Side-chain substitutions in a minibinder against Regulator of ribonuclease activity A

Target, from Mannheimia succiniciproducens (possibly one domain of the protein): MRIDTSELCDVYLDQVDVVEPIFSSFGGVNEFFGKVTTIKCFENNGLIAEILEEQGEGRVLLVDGGGAVRRALIDAELAQLAADNGWEGIIVYGAVRQLSRLENINIGIHALAPIPVGADEDTQGESDIPVNFGGVTFFPEDYVYADLTGIILSQEPLELEELGEE

Starting minibinder, 68 residues: MSPWAMENFANMNLAEMVRALRRLLAKGEREAGGNESEADRERRESNEAMLRIVEPLHEIQMRLEGKR

Modelled complex:
């Protein structure tokens, strides 16, 4: 991966929003970035599944699950679907499960916590709306950058060539 | 605005509210293509009215904070 959120903040602090440090990394990829796609839902992952069946084309899915951690919105099957379809990552304001499998899937995953109970599979919720969590609002088509240190959001794509040394 | 979107809107600051309202109005204009239903017109007018309230409040906030 070619990004470092600490370096991006050193250069672009006035241009980025820093997400509150409430997430942990669970995926097989430690750094990722992409154009934001959003879903808001509650203890149901059917809409997530529908969206992840689309070609990701380097997008990152932001899921506002309301912060509920009693049922996992993302499991290994969904993470593998997303990876197979070219999504760069998933950031979940909620829970995930099957961690031993998630860590071996080629996609970035941030979430609040693990829980072994799965979500209902109804197509409940709405996509393509701004979602608010972590002290920031994620608008569709903004850009998100994530690594093990944290998550930052920018309305414009950041210039990565000025940071790259190799 | 849907109940899902309204819940998020209520948690936004003034700058974000302005951005969200402008986004909604732009989307509605693209989708209408000259064939705006009565329901779509009511949503547009409601969003415009809300923007007319929120936008000046944001401008006042910017002046009080020394921003422009």
């Amino acid at each position: 991966m070619r990004i470092d959120t600490s370096e991006l903040c050193d250069v672009y602090l006035d241009q980025v929003d820093v997400v509150e440090p409430i997430f942990s990394s669970f995926g097989g990829v430690n750094e990722f970035f992409g154009k934001v796609t959003t879903i808001k839902c509650f203890e149901n992952n059917g809409l997530i599944a529908e969206i992840l069946e689309e070609q990701g084309e380097g997008r990152v899915l932001l899921v506002d699950g309301g912060g509920a951690v009693r049922r996992a919105l993302i499991d290994a099957e969904l993470a593998q679907l997303a990876a197979d379809n070219g999504w760069e990552g998933i950031i979940v304001y909620g829970a995930v499960r099957q961690l031993s499998r998630l860590e071996n899937i080629n996609i970035g995953i941030h979430a609040l916590a693990p829980i072994p109970v799965g979500a209902d599979e109804d197509t409940q919720g709405e996509s393509d709306i701004p979602v608010n969590f972590g002290g920031v609002t994620f608008f569709p088509e903004d850009y998100v950058y994530a690594d093990l240190t944290g998550i930052i959001l920018s309305q414009e794509p950041l210039e990565l060539e000025e940071l790259g040394e190799e | 605005m849907s109940p899902w979107a309204m819940e998020n809107f209520a948690n936004m600051n003034l700058a974000e509210m302005v951005r969200a309202l402008r986004r909604l109005l732009a989307k509605g204009e693209r989708e209408a293509g000259g064939n705006e239903s009565e329901a779509d017109r009511e949503r547009r007018e409601s969003n415009e009215a809300m923007l007319r309230i929120v936008e000046p409040l944001h401008e006042i906030q910017m002046r009080l904070e020394g921003k422009r």

The site was built from strands and loops of the target, chiefly K40 to F42 and the stretch from Q124 to D142. Near the binder's amino terminus, S2 hydrogen-bonded to target E126. On the first helix, W4 lay against target K40, C41, F42 and Q124 to E126, while N8 reached target K40, P130 and V131. Binder M12 sat in the loop that followed, and the second helix brought E16, R19, A20, R23 and K27 to a surface that included target D128, T137, F139, P140 and D142.

All structures and binding effects described here were computed, and none was measured by experiment. Each variant was made from and compared with the current lead, which at first was the starting design.

1. M to V at position 12, together with R to L at position 19, greatly reduced predicted binding. Binder M12 had rested on target P130 and T137, while binder R19 had lain against target F139 and Q155 and formed a salt bridge with D142. The variant could not be placed reliably on the target. Shortening the loop side chain and removing the charge were both plausible causes, and this pair could not separate them.

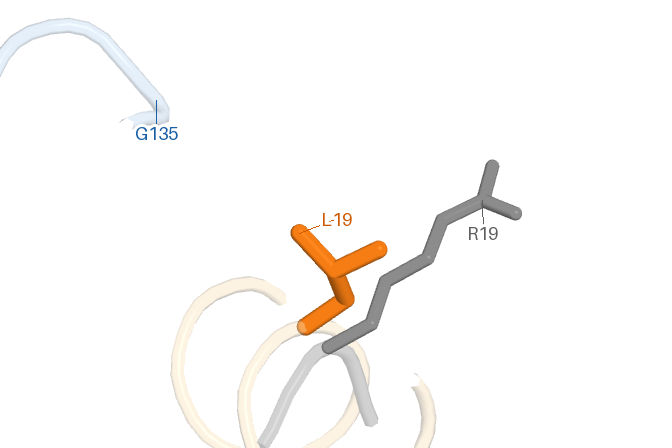
R to L at position 19 near target G135, with the old binder laid onto the new pose, the old side chain in gray, the new one in orange and the target residue in blue. Each close-up shows one of several predicted models, with close polar atoms joined by dashes; the text follows the consensus of the predictions, so the two can differ.

2. R to H at position 23 left predicted binding essentially unchanged. From the second helix, arginine had made a salt bridge with target D128, hydrogen-bonded to its backbone and touched P140. Histidine kept the last two contacts, replaced the salt bridge with a hydrogen bond and also reached target P130. The added packing may have offset the lost charge pair. The starting design remained the current lead.

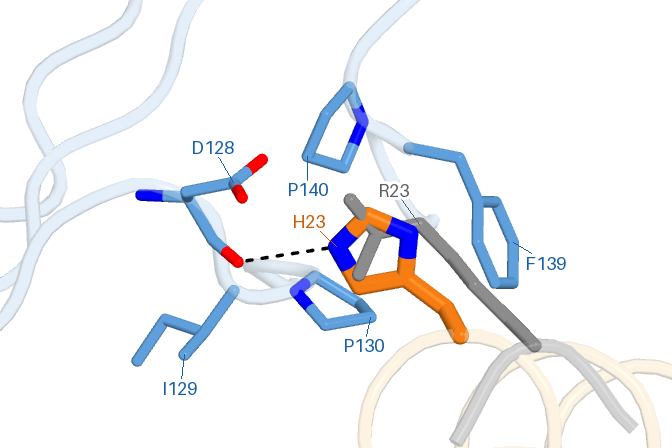
R to H at position 23, with target D128, I129, P130, F139 and P140.

3. E to D at position 16 was slightly favored by the calculation. Both acids, placed on the second helix, hydrogen-bonded to target T137 and packed against T137 and F139. Elsewhere, binder N8 exchanged its hydrogen bond to target K40 for one to the backbone of N132. Aspartate is shorter and may lose less freedom in making the same contacts, though the contacts themselves gave no clear explanation. This variant became the current lead.

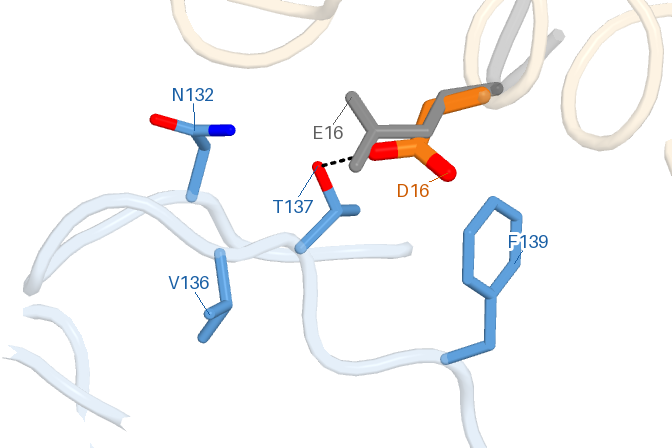
E to D at position 16, beside target N132, V136, T137 and F139.

4. With N to D at position 8, the design was expected to be a weaker binder. Asparagine, on the first helix, had hydrogen-bonded to the backbone of target P130 and N132. Aspartate formed a salt bridge with target K40 but also came close to the negative charge of D64, and the binder shifted, taking W4 away from target K40 and C41. Charge repulsion and loss of the amide donor probably outweighed the new ion pair, and the substitution was dropped.

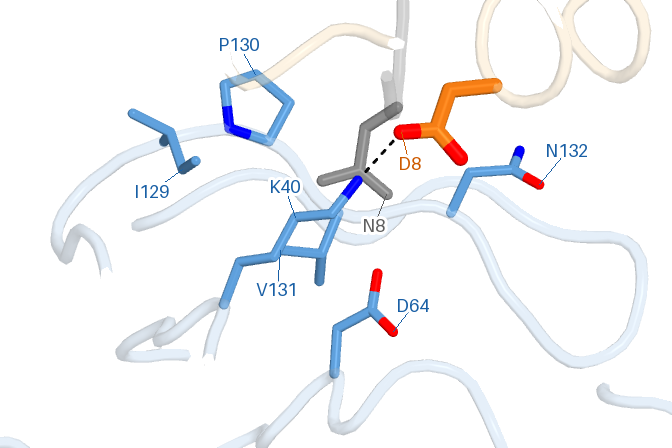
N to D at position 8, among target K40, D64, P130, V131 and N132.

5. A to R at position 49 made no appreciable difference to predicted binding. This position lay on the third helix, where neither side chain held a persistent contact with the target. That presumably explained why so large a change in size and charge was tolerated. The current lead kept alanine.

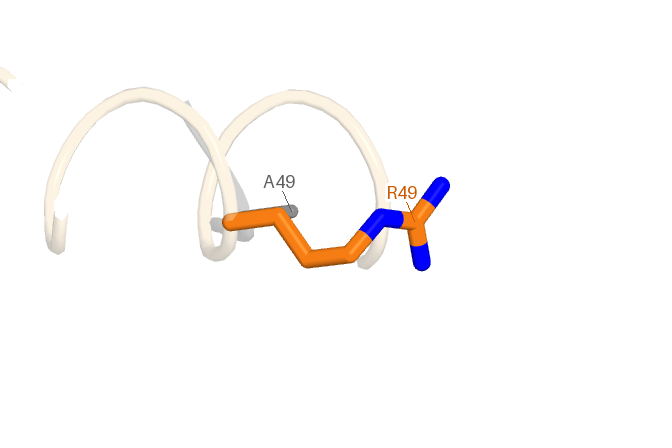
A to R at position 49, with no target residue near enough to be drawn.

6. N to L at position 11 was neither favored nor disfavored. Leucine leaned on target N132 from the first helix just as asparagine had, which suggested that this contact did not depend on a polar group. Binder N8 lost its hydrogen bond to the backbone of target P130 without an evident penalty. The substitution was not retained.

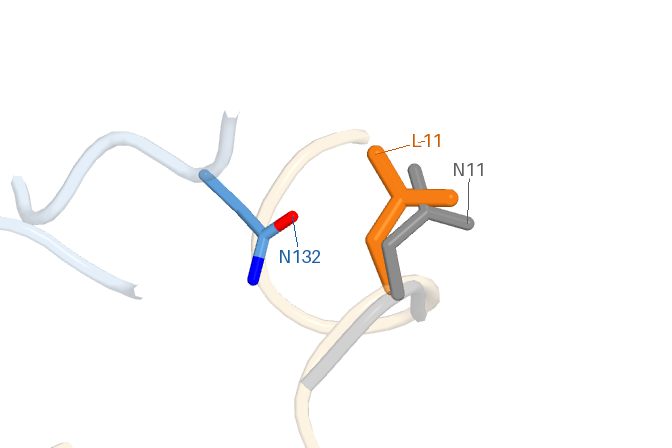
N to L at position 11, next to target N132.

7. R to H at position 23, now in the design carrying D16, left predicted binding about the same. Histidine gave up the salt bridge with target D128, preserved the bond to its backbone and packed against both P130 and P140. Binder A20 moved from target F139 to P130, and binder L24 met target I129. As in variant 2, nonpolar contact seemed to compensate for the charge pair, and the current lead stood.

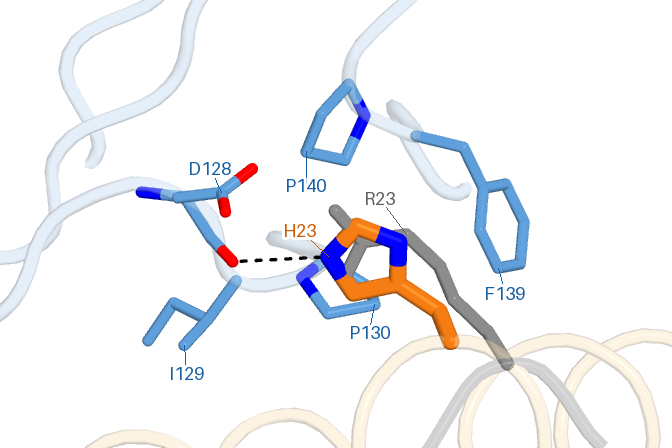
R to H at position 23, shown against target D128 to P130, F139 and P140.

8. M to A at position 12 was strongly disfavored by the calculation. Methionine had extended from the binder's loop onto target P130 and T137, and with only a methyl group there, no dependable bound arrangement emerged. This single substitution suggested that the reach of a long nonpolar side chain helped to seat the binder. M12 stayed in place.

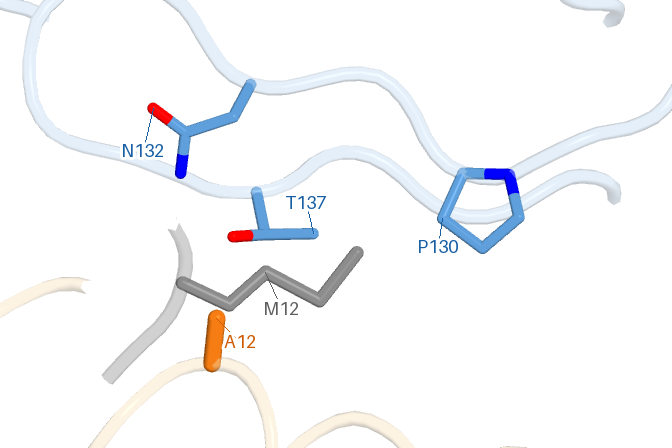
M to A at position 12, with target P130, N132 and T137.

9. After W to G at position 4, predicted binding was sharply reduced. The broad indole ring had spanned two target segments, K40 to F42 and Q124 to E126, whereas glycine only grazed target K40, E126 and I129. Binder A5 also lost target I129, and binder E7 lost its salt bridge with target K40. Tryptophan thus appeared to anchor the first helix, which the flexible glycine may also have loosened. The variant was set aside.

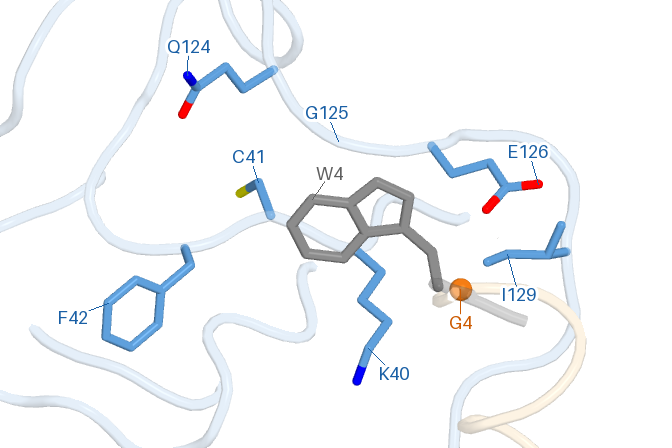
W to G at position 4, with target K40 to F42, Q124 to E126 and I129.

10. R to F at position 19 gave what was expected to be a much weaker binder. Arginine had combined packing on target F139 and Q155 with a salt bridge to D142. Phenylalanine offered a nonpolar surface but no charge, and the calculation found no convincing placement for the variant. The position probably needed the charge, the flexible reach or both, consistent with the leucine-containing variant 1. Arginine was kept.

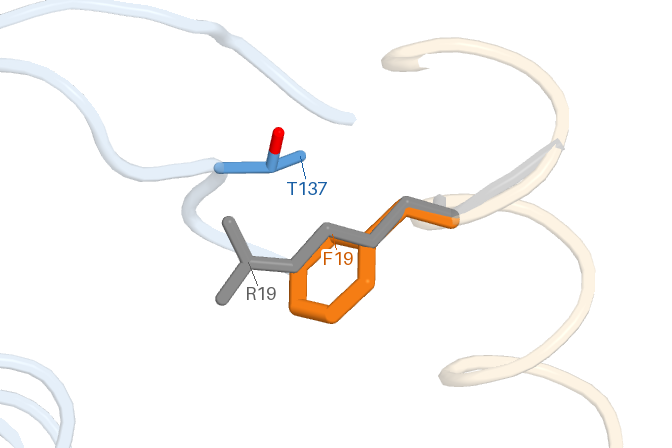
R to F at position 19 near target T137, with the old binder overlaid on the new pose.

11. N to S at position 8 improved predicted binding. Asparagine had packed against target K40, P130 and V131 and bonded to the backbone of P130 and N132, while serine retained just the hydrogen bond to P130. The contacts alone therefore did not explain the gain. One possibility was that a small, neutral hydrogen-bond donor fitted this spot with less crowding. The variant became the current lead, carrying S8 and D16.

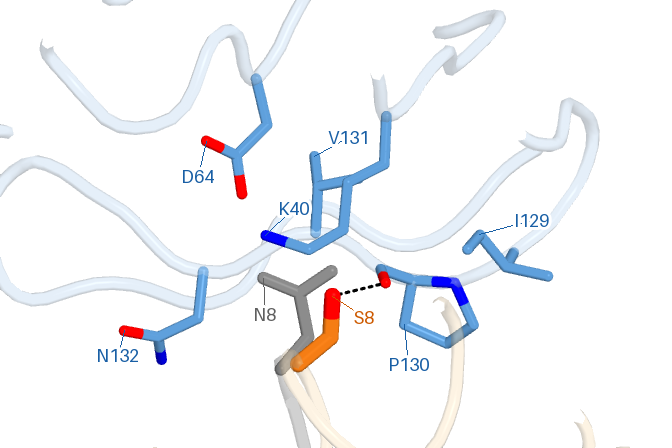
N to S at position 8, among target K40, D64 and I129 to N132.

12. Following N to K at position 11, predicted binding was effectively unchanged. Lysine maintained the contact with target N132 but put a positive charge near target K40, and binder W4 lost its contact with target F42. A flexible lysine can turn its charge toward water, which may have kept the repulsion mild. The current lead was not replaced.

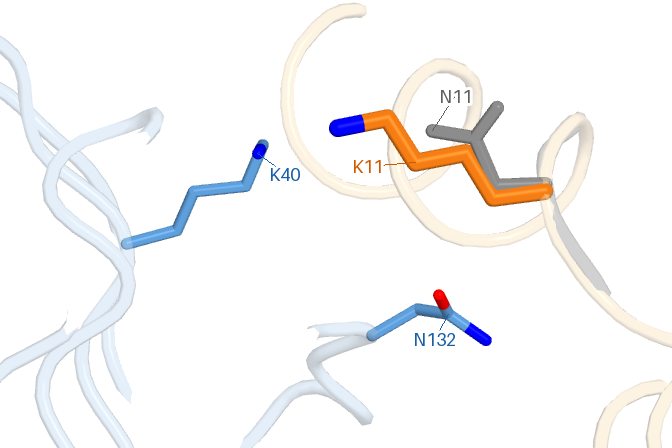
N to K at position 11, with target K40 and N132.

13. S to M at position 8 was heavily disfavored. The hydrogen bond to the backbone of target P130 disappeared, and methionine lay against I129 instead. The binder shifted, gaining contacts along its second helix but separating S2 from target E126 and W4 from target K40 and C41. Taken with the asparagine and aspartate results, this pointed to a confined position suited to a small, polar, uncharged residue. Serine was retained.

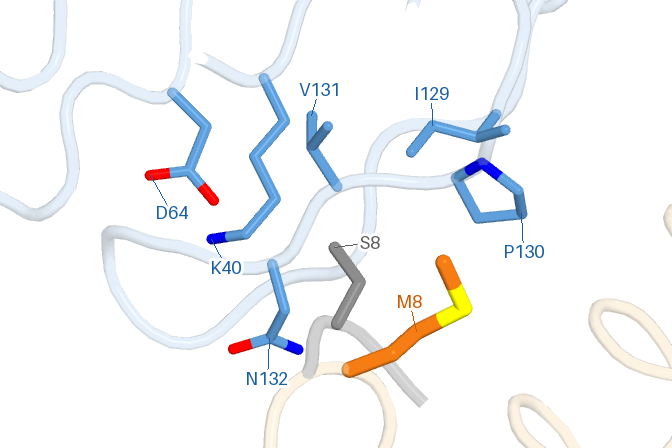
S to M at position 8, with target K40, D64, I129, P130, V131 and N132.

14. S to K at position 2, combined with W to L at position 4, reduced predicted binding by a large margin. Lysine found no lasting partner to replace serine's hydrogen bond with target E126. Leucine touched only target G125 out of the wide patch that tryptophan had covered, and binder A5 and E7 lost their contacts with target I129 and K40. The resemblance to variant 9 made the missing ring a likely contributor, although the effect of lysine was not isolated. Neither substitution was kept.

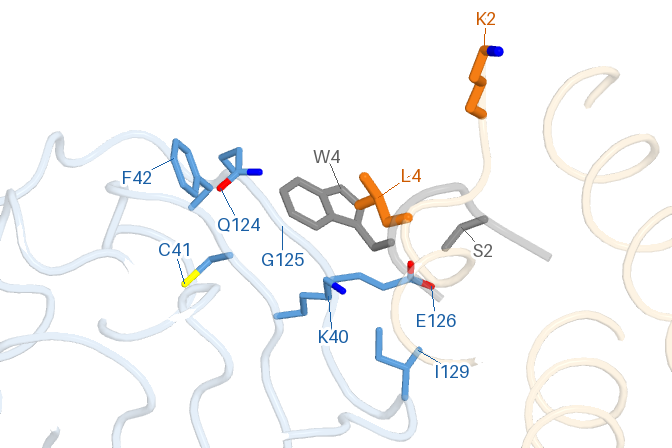
W to L at position 4 and S to K at position 2, with target K40 to F42, Q124 to E126 and I129.

15. N to L at position 11, this time alongside S8, left predicted binding level with that of the current lead. Leucine again took over the contact with target N132, and the rest of the interface was undisturbed. Amide, nonpolar and charged side chains had now behaved alike here, implying a permissive position. Asparagine remained.

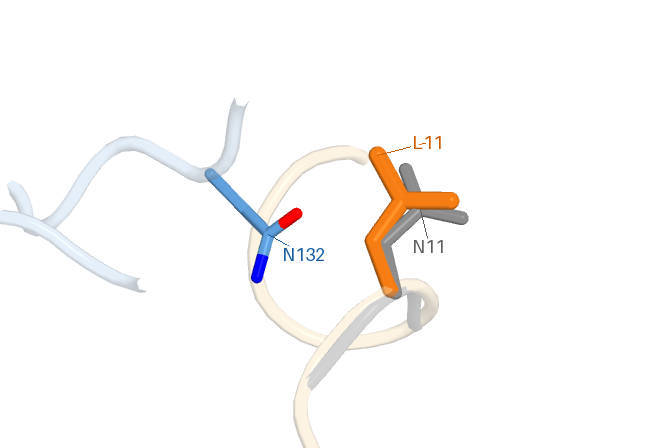
N to L at position 11, shown with target N132.

16. The variant with A to P at position 10 and R to F at position 23 was expected to be a weaker binder. Phenylalanine packed on target P130 and P140 but lacked arginine's bonds to D128. Position 10 had no stable target contact before or after, yet binder W4 moved from target K40 and C41 toward P130, and binder S2 lost target E126. Proline cannot donate a backbone hydrogen bond and may have distorted the first helix, but this pair alone could not assign the cause. The current lead stood.

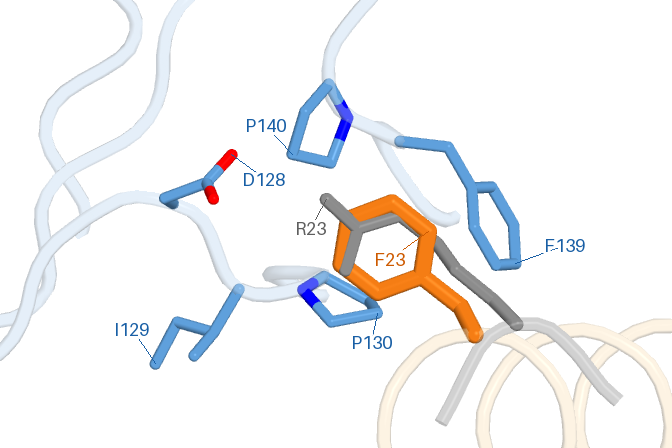
R to F at position 23, with target D128, I129, P130, F139 and P140.

17. M to Y at position 12 reduced predicted binding. Tyrosine kept the packing on target P130 and T137, added N132 and hydrogen-bonded to the backbone of P130, while binder E7 lost its salt bridge with target K40. The extra local contacts brought no net benefit, perhaps because a rigid ring adapted less well than methionine. With alanine also disfavored, the loop seemed to need both length and flexibility, and it kept M12.

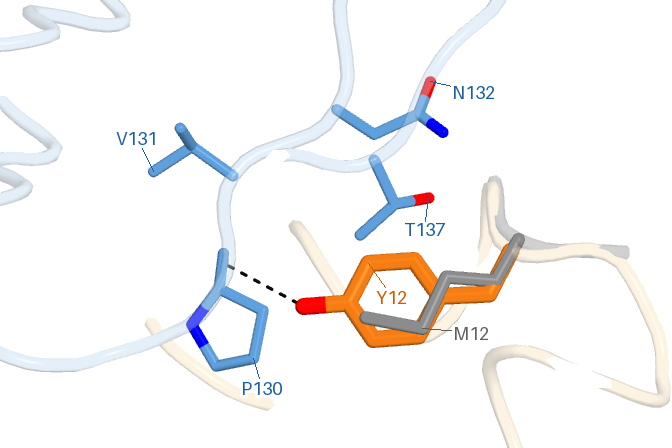
M to Y at position 12, beside target P130, V131, N132 and T137.

18. N to L at position 11 with D to Y at position 16 was strongly disfavored by the calculation. Binder N11 had touched target N132, and binder D16 had hydrogen-bonded to target T137 and packed against T137 and F139. The variant had no well-defined binding mode. Because the leucine alone had been neutral in variant 15, tyrosine was the probable cause, plausibly by being too bulky for a place that accepted either acid. The pair was discarded.

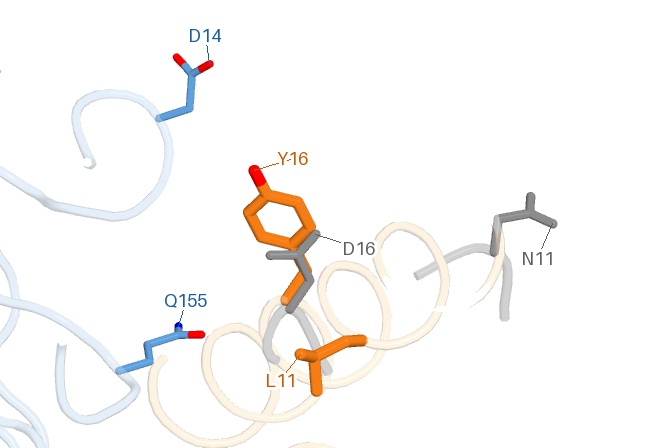
D to Y at position 16 and N to L at position 11, with target D14 and Q155 drawn and the old binder laid onto the new pose.

19. R to F at position 23 with E to A at position 29 slightly improved predicted binding. Phenylalanine gave up arginine's bonds to target D128 and lay against P130 and P140, whose proline rings are suitable partners for an aromatic face. Binder A20 gained contact with target P130, binder K27 with target D128 and binder S8 with target V131, while binder D16 lost target F139. Position 29, also on the second helix, had no persistent target contact in either form. The gain could not be credited to one substitution, though it made proline the likelier cause of the loss in variant 16. Both substitutions were carried forward.

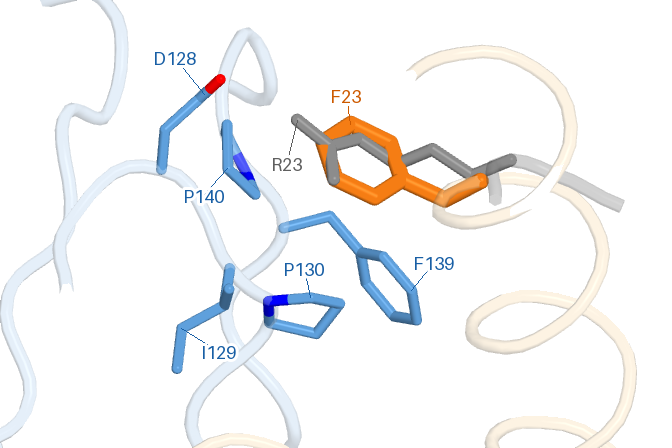
R to F at position 23, shown against target D128 to P130, F139 and P140.

Variant 19 was the best design overall. It differed from the start by N to S at position 8, E to D at position 16, R to F at position 23 and E to A at position 29. Its interface was modelled with confidence, and it was expected to be a much stronger binder than the starting design.

Final sequence: MSPWAMESFANMNLADMVRALRFLLAKGAREAGGNESEADRERRESNEAMLRIVEPLHEIQMRLEGKR

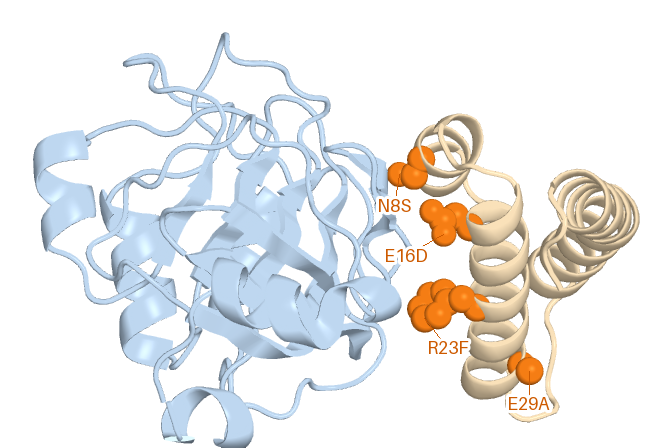
The whole final complex, with the target in pale blue, the binder in pale orange and the side chains that differ from the start as orange spheres.

For this target, the predictions favored an interface carried by binder W4, M12 and R19. These supplied a broad aromatic ring across target K40 to F42 and Q124 to E126, a long, flexible nonpolar chain on target P130 and T137, and a positive side chain that lay along target F139 and paired with D142. Between them, compact polar residues were preferred: neutral serine at binder position 8, near target P130 and V131, and aspartate at position 16, bonded to target T137.

There was more freedom at binder position 23, where arginine could pair with target D128 or a ring could rest on target P130 and P140, and at position 11, which tolerated each residue tried. In the final model, binder S2, E7 and K27 added polar links to target E126, K40 and D128, respectively. The calculations argued against trimming the side chains at binder positions 4 and 12, making position 19 nonpolar, adding bulk at positions 8, 12 or 16, and placing an acid near target D64. Less certainly, they also disfavored proline within the first helix.